This thread is about a restriction endonuclease from the Terrabacteria group and a nanobody built to bind it.

Target sequence: MSGEEFEEFIAKIFCKMGYIANVTQYSHDFGVDIIAEKDGRKIGIQAKCYANPVSNSAIQEIVAGIKYYDCQKGLVITNNIFTKAAIELAQANSIQLWDRKKLEEKISETFS
Starting nanobody, which is the first template: EVQLVESGGGLVQAGGSLRLSCVASGISSSSPAMAWYRQPPGNERDWVATIFGDGTFYADSVKGRFTVSRDNAKNTLYLQMNSLEPEDTATYYCWDILRDIWGQGTLVTVSS

Here is the predicted structure of the unmutated complex.
């Protein structure tokens, strides 16, 4: 599964949850793959389809990206797990994380 | 260009089993995200099962009775349906989530 396929799937999940969700056309390394909007609130989402745990560098990217896109919240989603450093940095910057287990929960909730 | 064709539907007595197939044509690789939906007579389409990467997800009404699987070499999605009940009577559709393509459906009728 490619990174683009993962991003498209996550956007579909958010659309089914009632968001207007769009994959950003050009990342330009701004750290946000998807912008999801509902009730006037924007979530900047980074979607990481990695063979390895997601590191704190992803958190650094989204912290900058949510500022660039004027998002109220930042969320990093992976089909894997996060490193301890990524979890600690996300907590320090109020970035929400969905690991594989959380993502699977959301998939089940969204399609039911 | 891409087409999904369901097969394996038919008339079955309550308690019986059926295996549905959904063959994808016009593609060189399988989709990482596929789903089964069903439309009971006179009702809306209801979610049945989703396969995403290695994960499988089921509606509560079919858990333990239905199994979704796929054969990537054959570009085929399967739905094994066991312990069928009259409430399972519906037209069953497969959905390529990312390409947003639906099959034509296969009718399953479960008689008491």
């Amino acid at each position: 599964m490619s990174g683009e396929e993962f991003e498209e799937f996550i956007a579909k999940i958010f659309c089914k949850m009632g968001y207007i969700a769009n994959v950003t056309q050009y990342s330009h390394d701004f750290g946000v793959d998807i912008i999801a909007e509902k009730d006037g609130r924007k979530i900047g989402i980074q979607a990481k389809c990695y063979a390895n745990p997601v590191s704190n560098s992803a958190i650094q990217e989204i912290v900058a990206g949510i500022k660039y896109y004027d998002c109220q919240k930042g969320l990093v989603i992976t089909n894997n797990i996060f490193t301890k450093a990524a979890i600690e940095l996300a907590q320090a910057n109020s970035i929400q994380l969905w690991d594989r287990k959380k993502l699977e929960e959301k998939i089940s909730e969204t399609f039911s | 260009e891409v087409q999904l064709v369901e097969s394996g539907g038919g008339l079955v007595q309550a308690g019986g089993s059926l295996r549905l197939s959904c063959v994808a044509s016009g593609i060189s690789s399988s989709s990482p995200a596929m789903a089964w939906y069903r439309q009971p007579p006179g009702n809306e389409r209801d979610w049945v099962a989703t396969i995403f990467g290695d994960g499988t997800f089921y509606a509560d009404s079919v858990k333990g009775r239905f199994t979704v699987s796929r054969d990537n070499a054959k570009n085929t999605l399967y739905l094994q349906m066991n312990s069928l009940e009259p409430e399972d009577t519906a037209t069953y559709y497969c959905w390529d989530i990312l390409r947003d393509i639906w099959g034509q459906g296969t009718l399953v009728t479960v008689s008491s």

Nobody has made or tested any of these binders: the structures are computed, and every binding effect below is a prediction. Residue numbers simply count along each chain as shown.

I'd call P32A a predicted winner for binding the target. P32 is in CDR1, where it touches the target's M1 and E5, and A32 keeps those same neighbors. The modelled change is elsewhere: D54 in the binder's CDR2 now forms a salt bridge with the target's R100. Opposite charges suit each other, so that may contribute, though the contacts at position 32 itself don't explain the gain. A32 goes into the template.

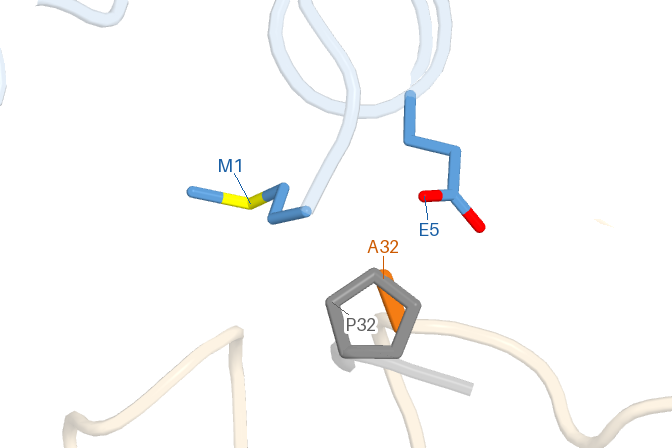
Close-up of P32A with the target's M1 and E5; the old side chain is gray, the new one orange and the target's residues blue. Throughout, dashed lines are the polar contacts of just the one model drawn; the text follows the consensus of the predictions, so the two can differ.

As for F52L, the binder is predicted to end up binding about as well as before. F52 is in CDR2, against the target's M1, F6 and F9, and L52 covers the same residues. Both side chains are greasy, which probably explains why the swap is tolerated. The D54 salt bridge to the target's R100 disappears in this model with no visible penalty, so I wouldn't lean on it too heavily. The template keeps F52.

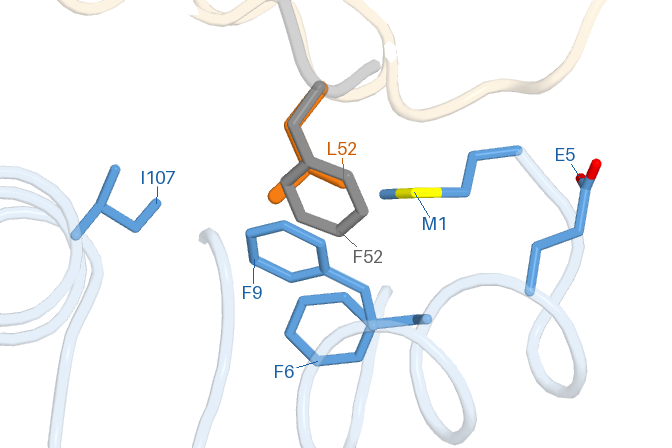
Close-up of F52L with the target's M1, E5, F6, F9 and I107.

Where F57H is made, this binder's predicted affinity slips, and by a lot. F57, also in CDR2, lies against the target's E104 and I107. H57 still reaches both, so the contact list alone doesn't account for such a large drop. My inference is that a more polar ring is a poorer partner for the greasy I107. F57 stays.

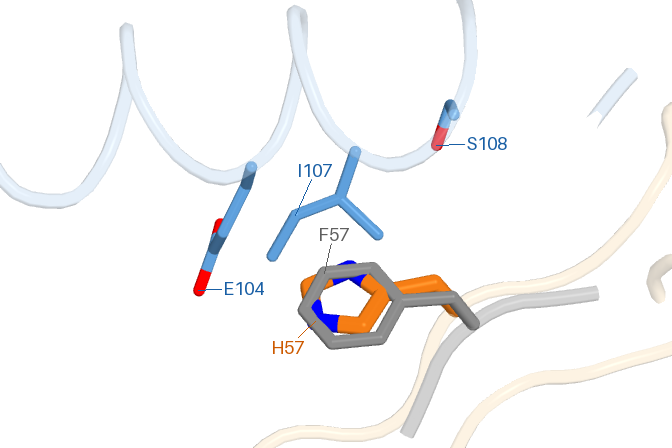
Close-up of F57H with the target's E104, I107 and S108.

The complex formed by the target and the binder bearing G53Y and G55L together is likely much looser than with the template, going by the prediction. Both glycines are in CDR2 and do little at the start: G53 only grazes the target's M1, and G55 only grazes R100. Y53 gains contact with M1 and E5, including a hydrogen bond to E5, while L55 makes only slight contact with N79 and R100. The new contacts evidently don't pay off, perhaps because Y53 is too bulky here, but the pair can't say which mutation does the harm. Neither is kept.

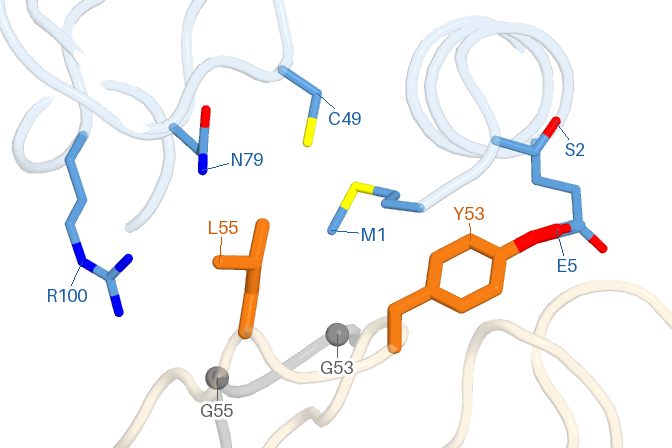
Close-up of G53Y and G55L with the target's M1, S2, E5, C49, N79 and R100.

I'd call G53Y on its own a loser for binding the target, with a large predicted drop. Y53 again lies against the target's M1 and E5, where G53 had only grazed M1. Around it, A32 loses M1, T50 loses F111 and D54 loses its salt bridge with R100. A large side chain in place of glycine probably disturbs its neighbors. This variant shows that G53Y is enough to do serious damage without G55L. G53 stays.

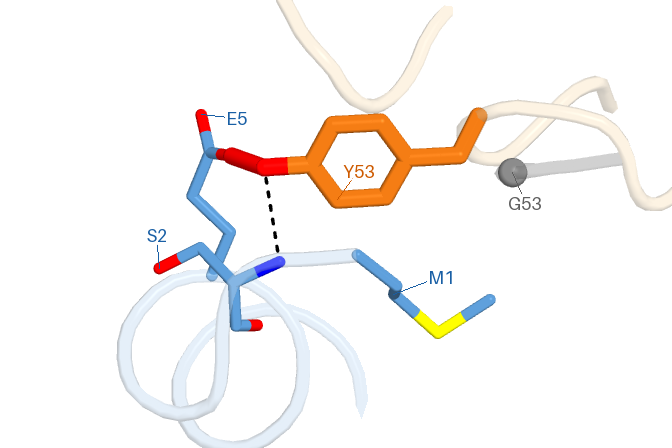
Close-up of G53Y with the target's M1, S2 and E5.

As for A33Y, the binder ends up binding far worse, according to the prediction. A33 is a small CDR1 residue resting against the target's F9. The model never settles on a placement for Y33, so there are no new contacts to read. The likeliest reason is size: a spot that fits alanine may have no room for tyrosine. A33 stays.

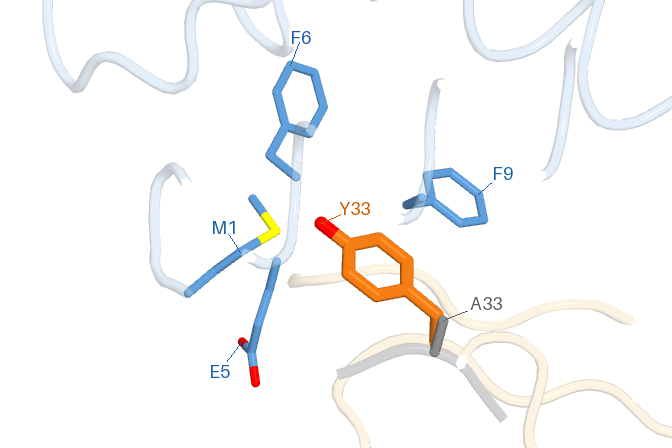
Close-up of A33Y with the target's M1, E5, F6 and F9.

Where F57Y is made, this binder's predicted affinity slips badly. Y57 keeps F57's contacts with the target's E104 and I107, while D54 loses its salt bridge with R100. That loss cost nothing visible in F52L, so it's a weak explanation here. Tyrosine is phenylalanine plus a hydroxyl, so I suspect the added polarity is unwelcome beside I107, in line with F57H. The template still has F57.

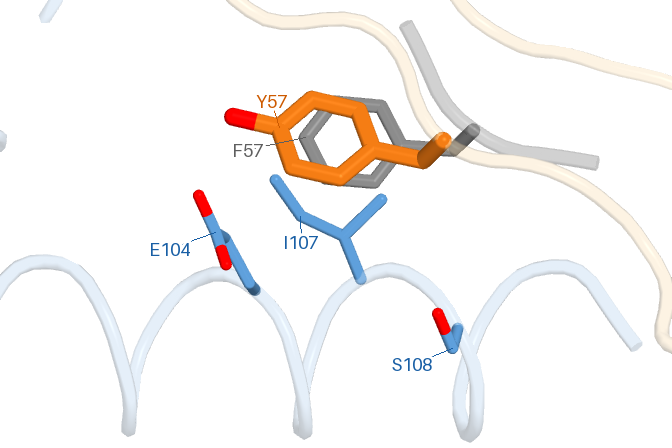
Close-up of F57Y with the target's E104, I107 and S108.

The complex formed by the target and the binder bearing G55L and F57V is likely tighter than with the template, as modelled. G55 had only grazed the target's R100, whereas L55 lies against R100, L103 and E104. V57 keeps E104 and I107 and adds S108. Nearby, T50 now touches I107, and D54 gains a hydrogen bond from its backbone to R100. More greasy surface facing L103 and I107 is a plausible reason, but the mutations came together, so neither gets the credit alone. Both go into the template.

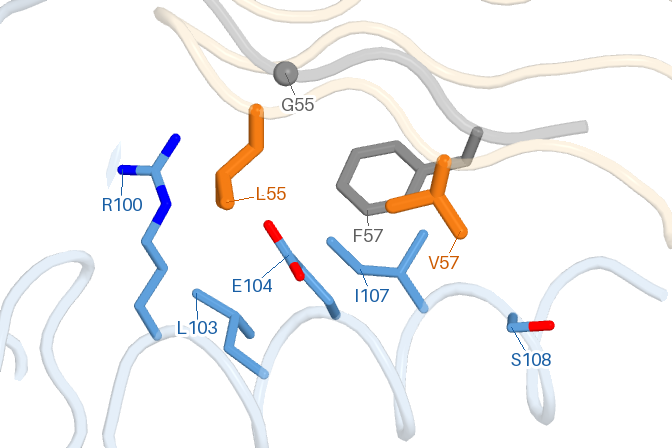
Close-up of G55L and F57V with the target's R100, L103, E104, I107 and S108.

I'd call G53V a loser for binding the target, on the predicted ranking. G53 makes only slight contact with the target's M1, and V53 makes no steady contact with the target at all. Valine is much smaller than tyrosine, yet it still doesn't help, which suggests that this position prefers to stay a glycine. G53 stays.

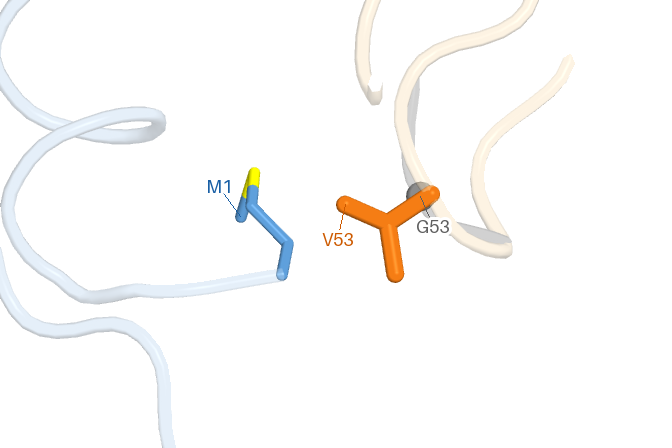
Close-up of G53V with the target's M1.

As for V57F plus I97L, the binder is predicted to end up binding far worse. F57 keeps the target's E104 and I107 but gives up S108. In CDR3, L97 holds on to F9, K12 and F111 but loses the backbone hydrogen bond that I97 made to K12. L55 also drops L103, and D54 drops its backbone hydrogen bond to R100. The lost contacts fit a weaker interface, but the blame can't be divided between the mutations. V57 and I97 remain.

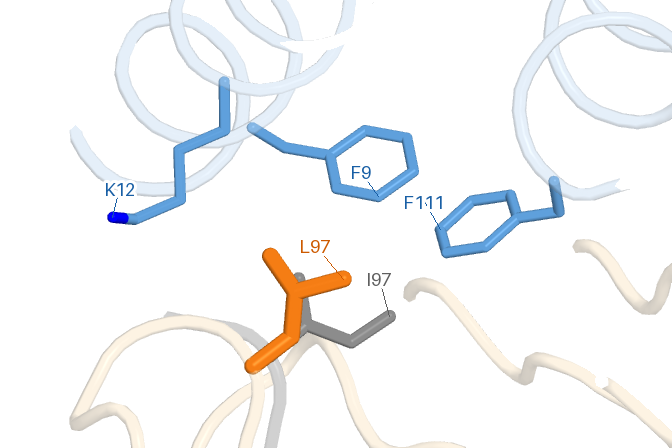
Close-up of I97L with the target's F9, K12 and F111.

Where F52Y is made, this binder's affinity is preserved, by prediction. Y52 keeps F52's contacts with the target's M1, F6 and F9, touches E5 as well, and its side chain hydrogen-bonds to the backbone of F6. The extra contacts bring no visible benefit. Perhaps the cost of burying a hydroxyl cancels what the hydrogen bond offers. F52 stays for now.

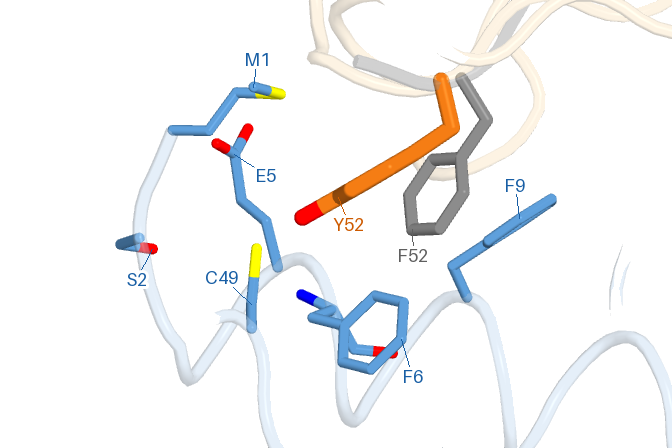
Close-up of F52Y with the target's M1, S2, E5, F6, F9 and C49.

The complex formed by the target and the binder bearing D54N and L98T is likely looser than with the template, again as modelled. D54 holds the target's R100 through a salt bridge and a backbone hydrogen bond, while N54 only brushes N79 and R100. In CDR3, L98 lies against E5, E8 and F9, while T98 just grazes K12. Losing a charge that faces an arginine and losing greasy cover over F9 could each hurt, and this variant can't separate them. D54 and L98 stay.

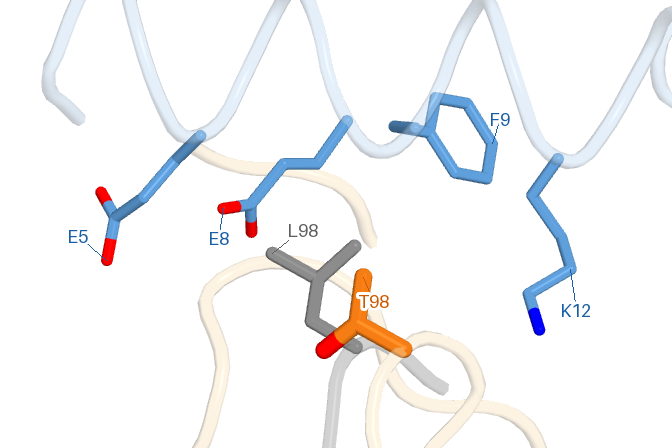
Close-up of L98T with the target's E5, E8, F9 and K12.

I'd call F52Q neutral for binding the target, at least on prediction. Q52 still touches the target's M1, F6 and F9, just as F52 does. Elsewhere, the side chain of Y37 picks up a hydrogen bond to the backbone of F111. Glutamine is polar but long and flexible, so it can probably still cover this patch. The template doesn't change.

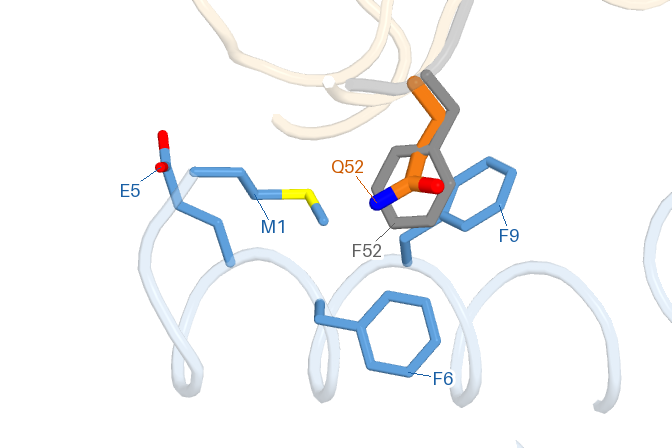
Close-up of F52Q with the target's M1, E5, F6 and F9.

As for F52L, now made on a template with L55 and V57, the binder is predicted to end up binding better. L52 again keeps F52's contacts with the target's M1, F6 and F9, and the backbone of A32 gains a hydrogen bond to E5. The same mutation was neutral before G55L and F57V came in, so its new surroundings may matter, but the contacts don't show how. L52 goes into the template.

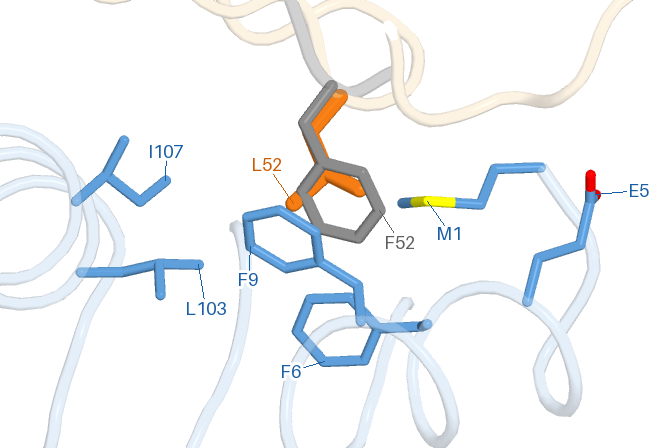
Close-up of F52L with the target's M1, E5, F6, F9, L103 and I107.

Where V57N is made, this binder's predicted affinity slips. V57 touches the target's E104, I107 and S108. N57 keeps only E104, though its side chain adds a hydrogen bond to that residue's backbone. The likely reason is that a polar amide doesn't make up for the lost greasy contact with I107. V57 stays.

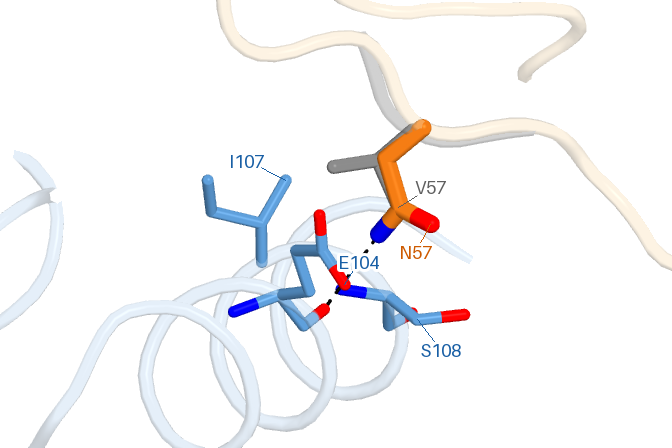
Close-up of V57N with the target's E104, I107 and S108.

The complex formed by the target and the binder bearing T50W is likely much looser than with the template, per the model. T50, in CDR2, touches the target's F9 and I107. W50 keeps both and adds F111, but A33 loses its contact with F9. Tryptophan is far larger than threonine, so it may be crowding its neighbors. T50 stays.

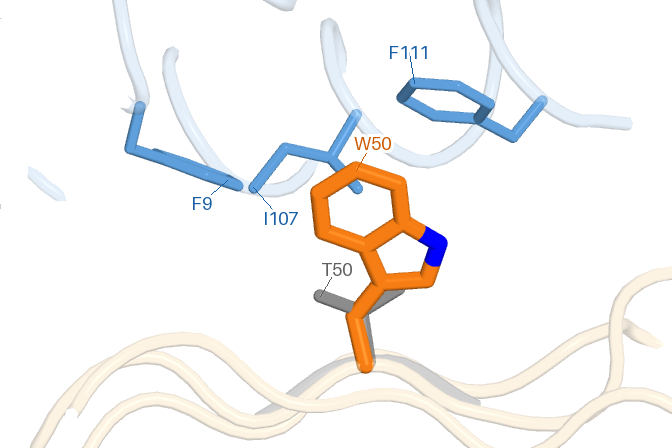
Close-up of T50W with the target's F9, I107 and F111.

The best design overall is therefore the template carrying P32A, F52L, G55L and F57V, and it is predicted to bind far better than the starting nanobody.

Final sequence: EVQLVESGGGLVQAGGSLRLSCVASGISSSSAAMAWYRQPPGNERDWVATILGDLTVYADSVKGRFTVSRDNAKNTLYLQMNSLEPEDTATYYCWDILRDIWGQGTLVTVSS

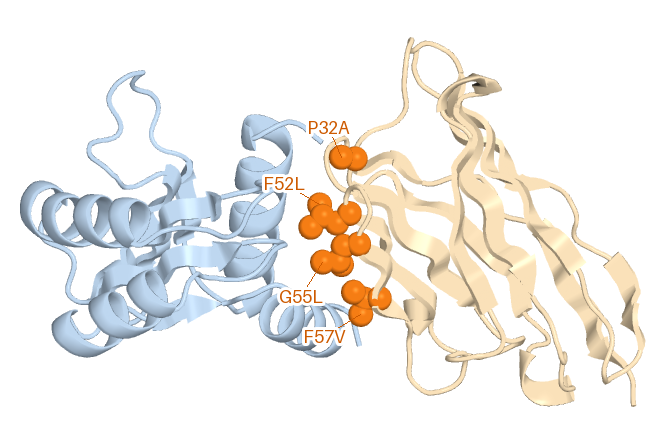
The whole final complex, with the target in pale blue, the binder in pale orange and the side chains that differ from the start as orange spheres.

So what does this target want from a binder? Its site is mostly helical, with greasy residues (F6, F9, L103, I107, F111) set among charged ones (E5, E8, K12, R100, E104). The predictions favor a greasy side chain at position 57, facing I107: histidine, tyrosine and asparagine all lose there. Valine is the best choice so far, although it arrived together with L55, whose own share is unknown. Position 52, over M1, F6 and F9, is forgiving, with leucine ahead in the final context.

Small residues are favored at 32 and 33 in CDR1, glycine at 53 and threonine at 50. The large aromatics tried at 33, 50 and 53 all cost a lot, even where they added contacts. I'd keep D54 facing R100, and I97 and L98 over F9, but with less certainty, since those positions were only changed alongside others. W47 and W95 also touch the target around F111 and were never varied.

The main things to avoid are bulk where the binder is small and polar groups against I107. Don't count on an extra contact or hydrogen bond to mean tighter predicted binding, because several variants here gained one and did no better, or did worse.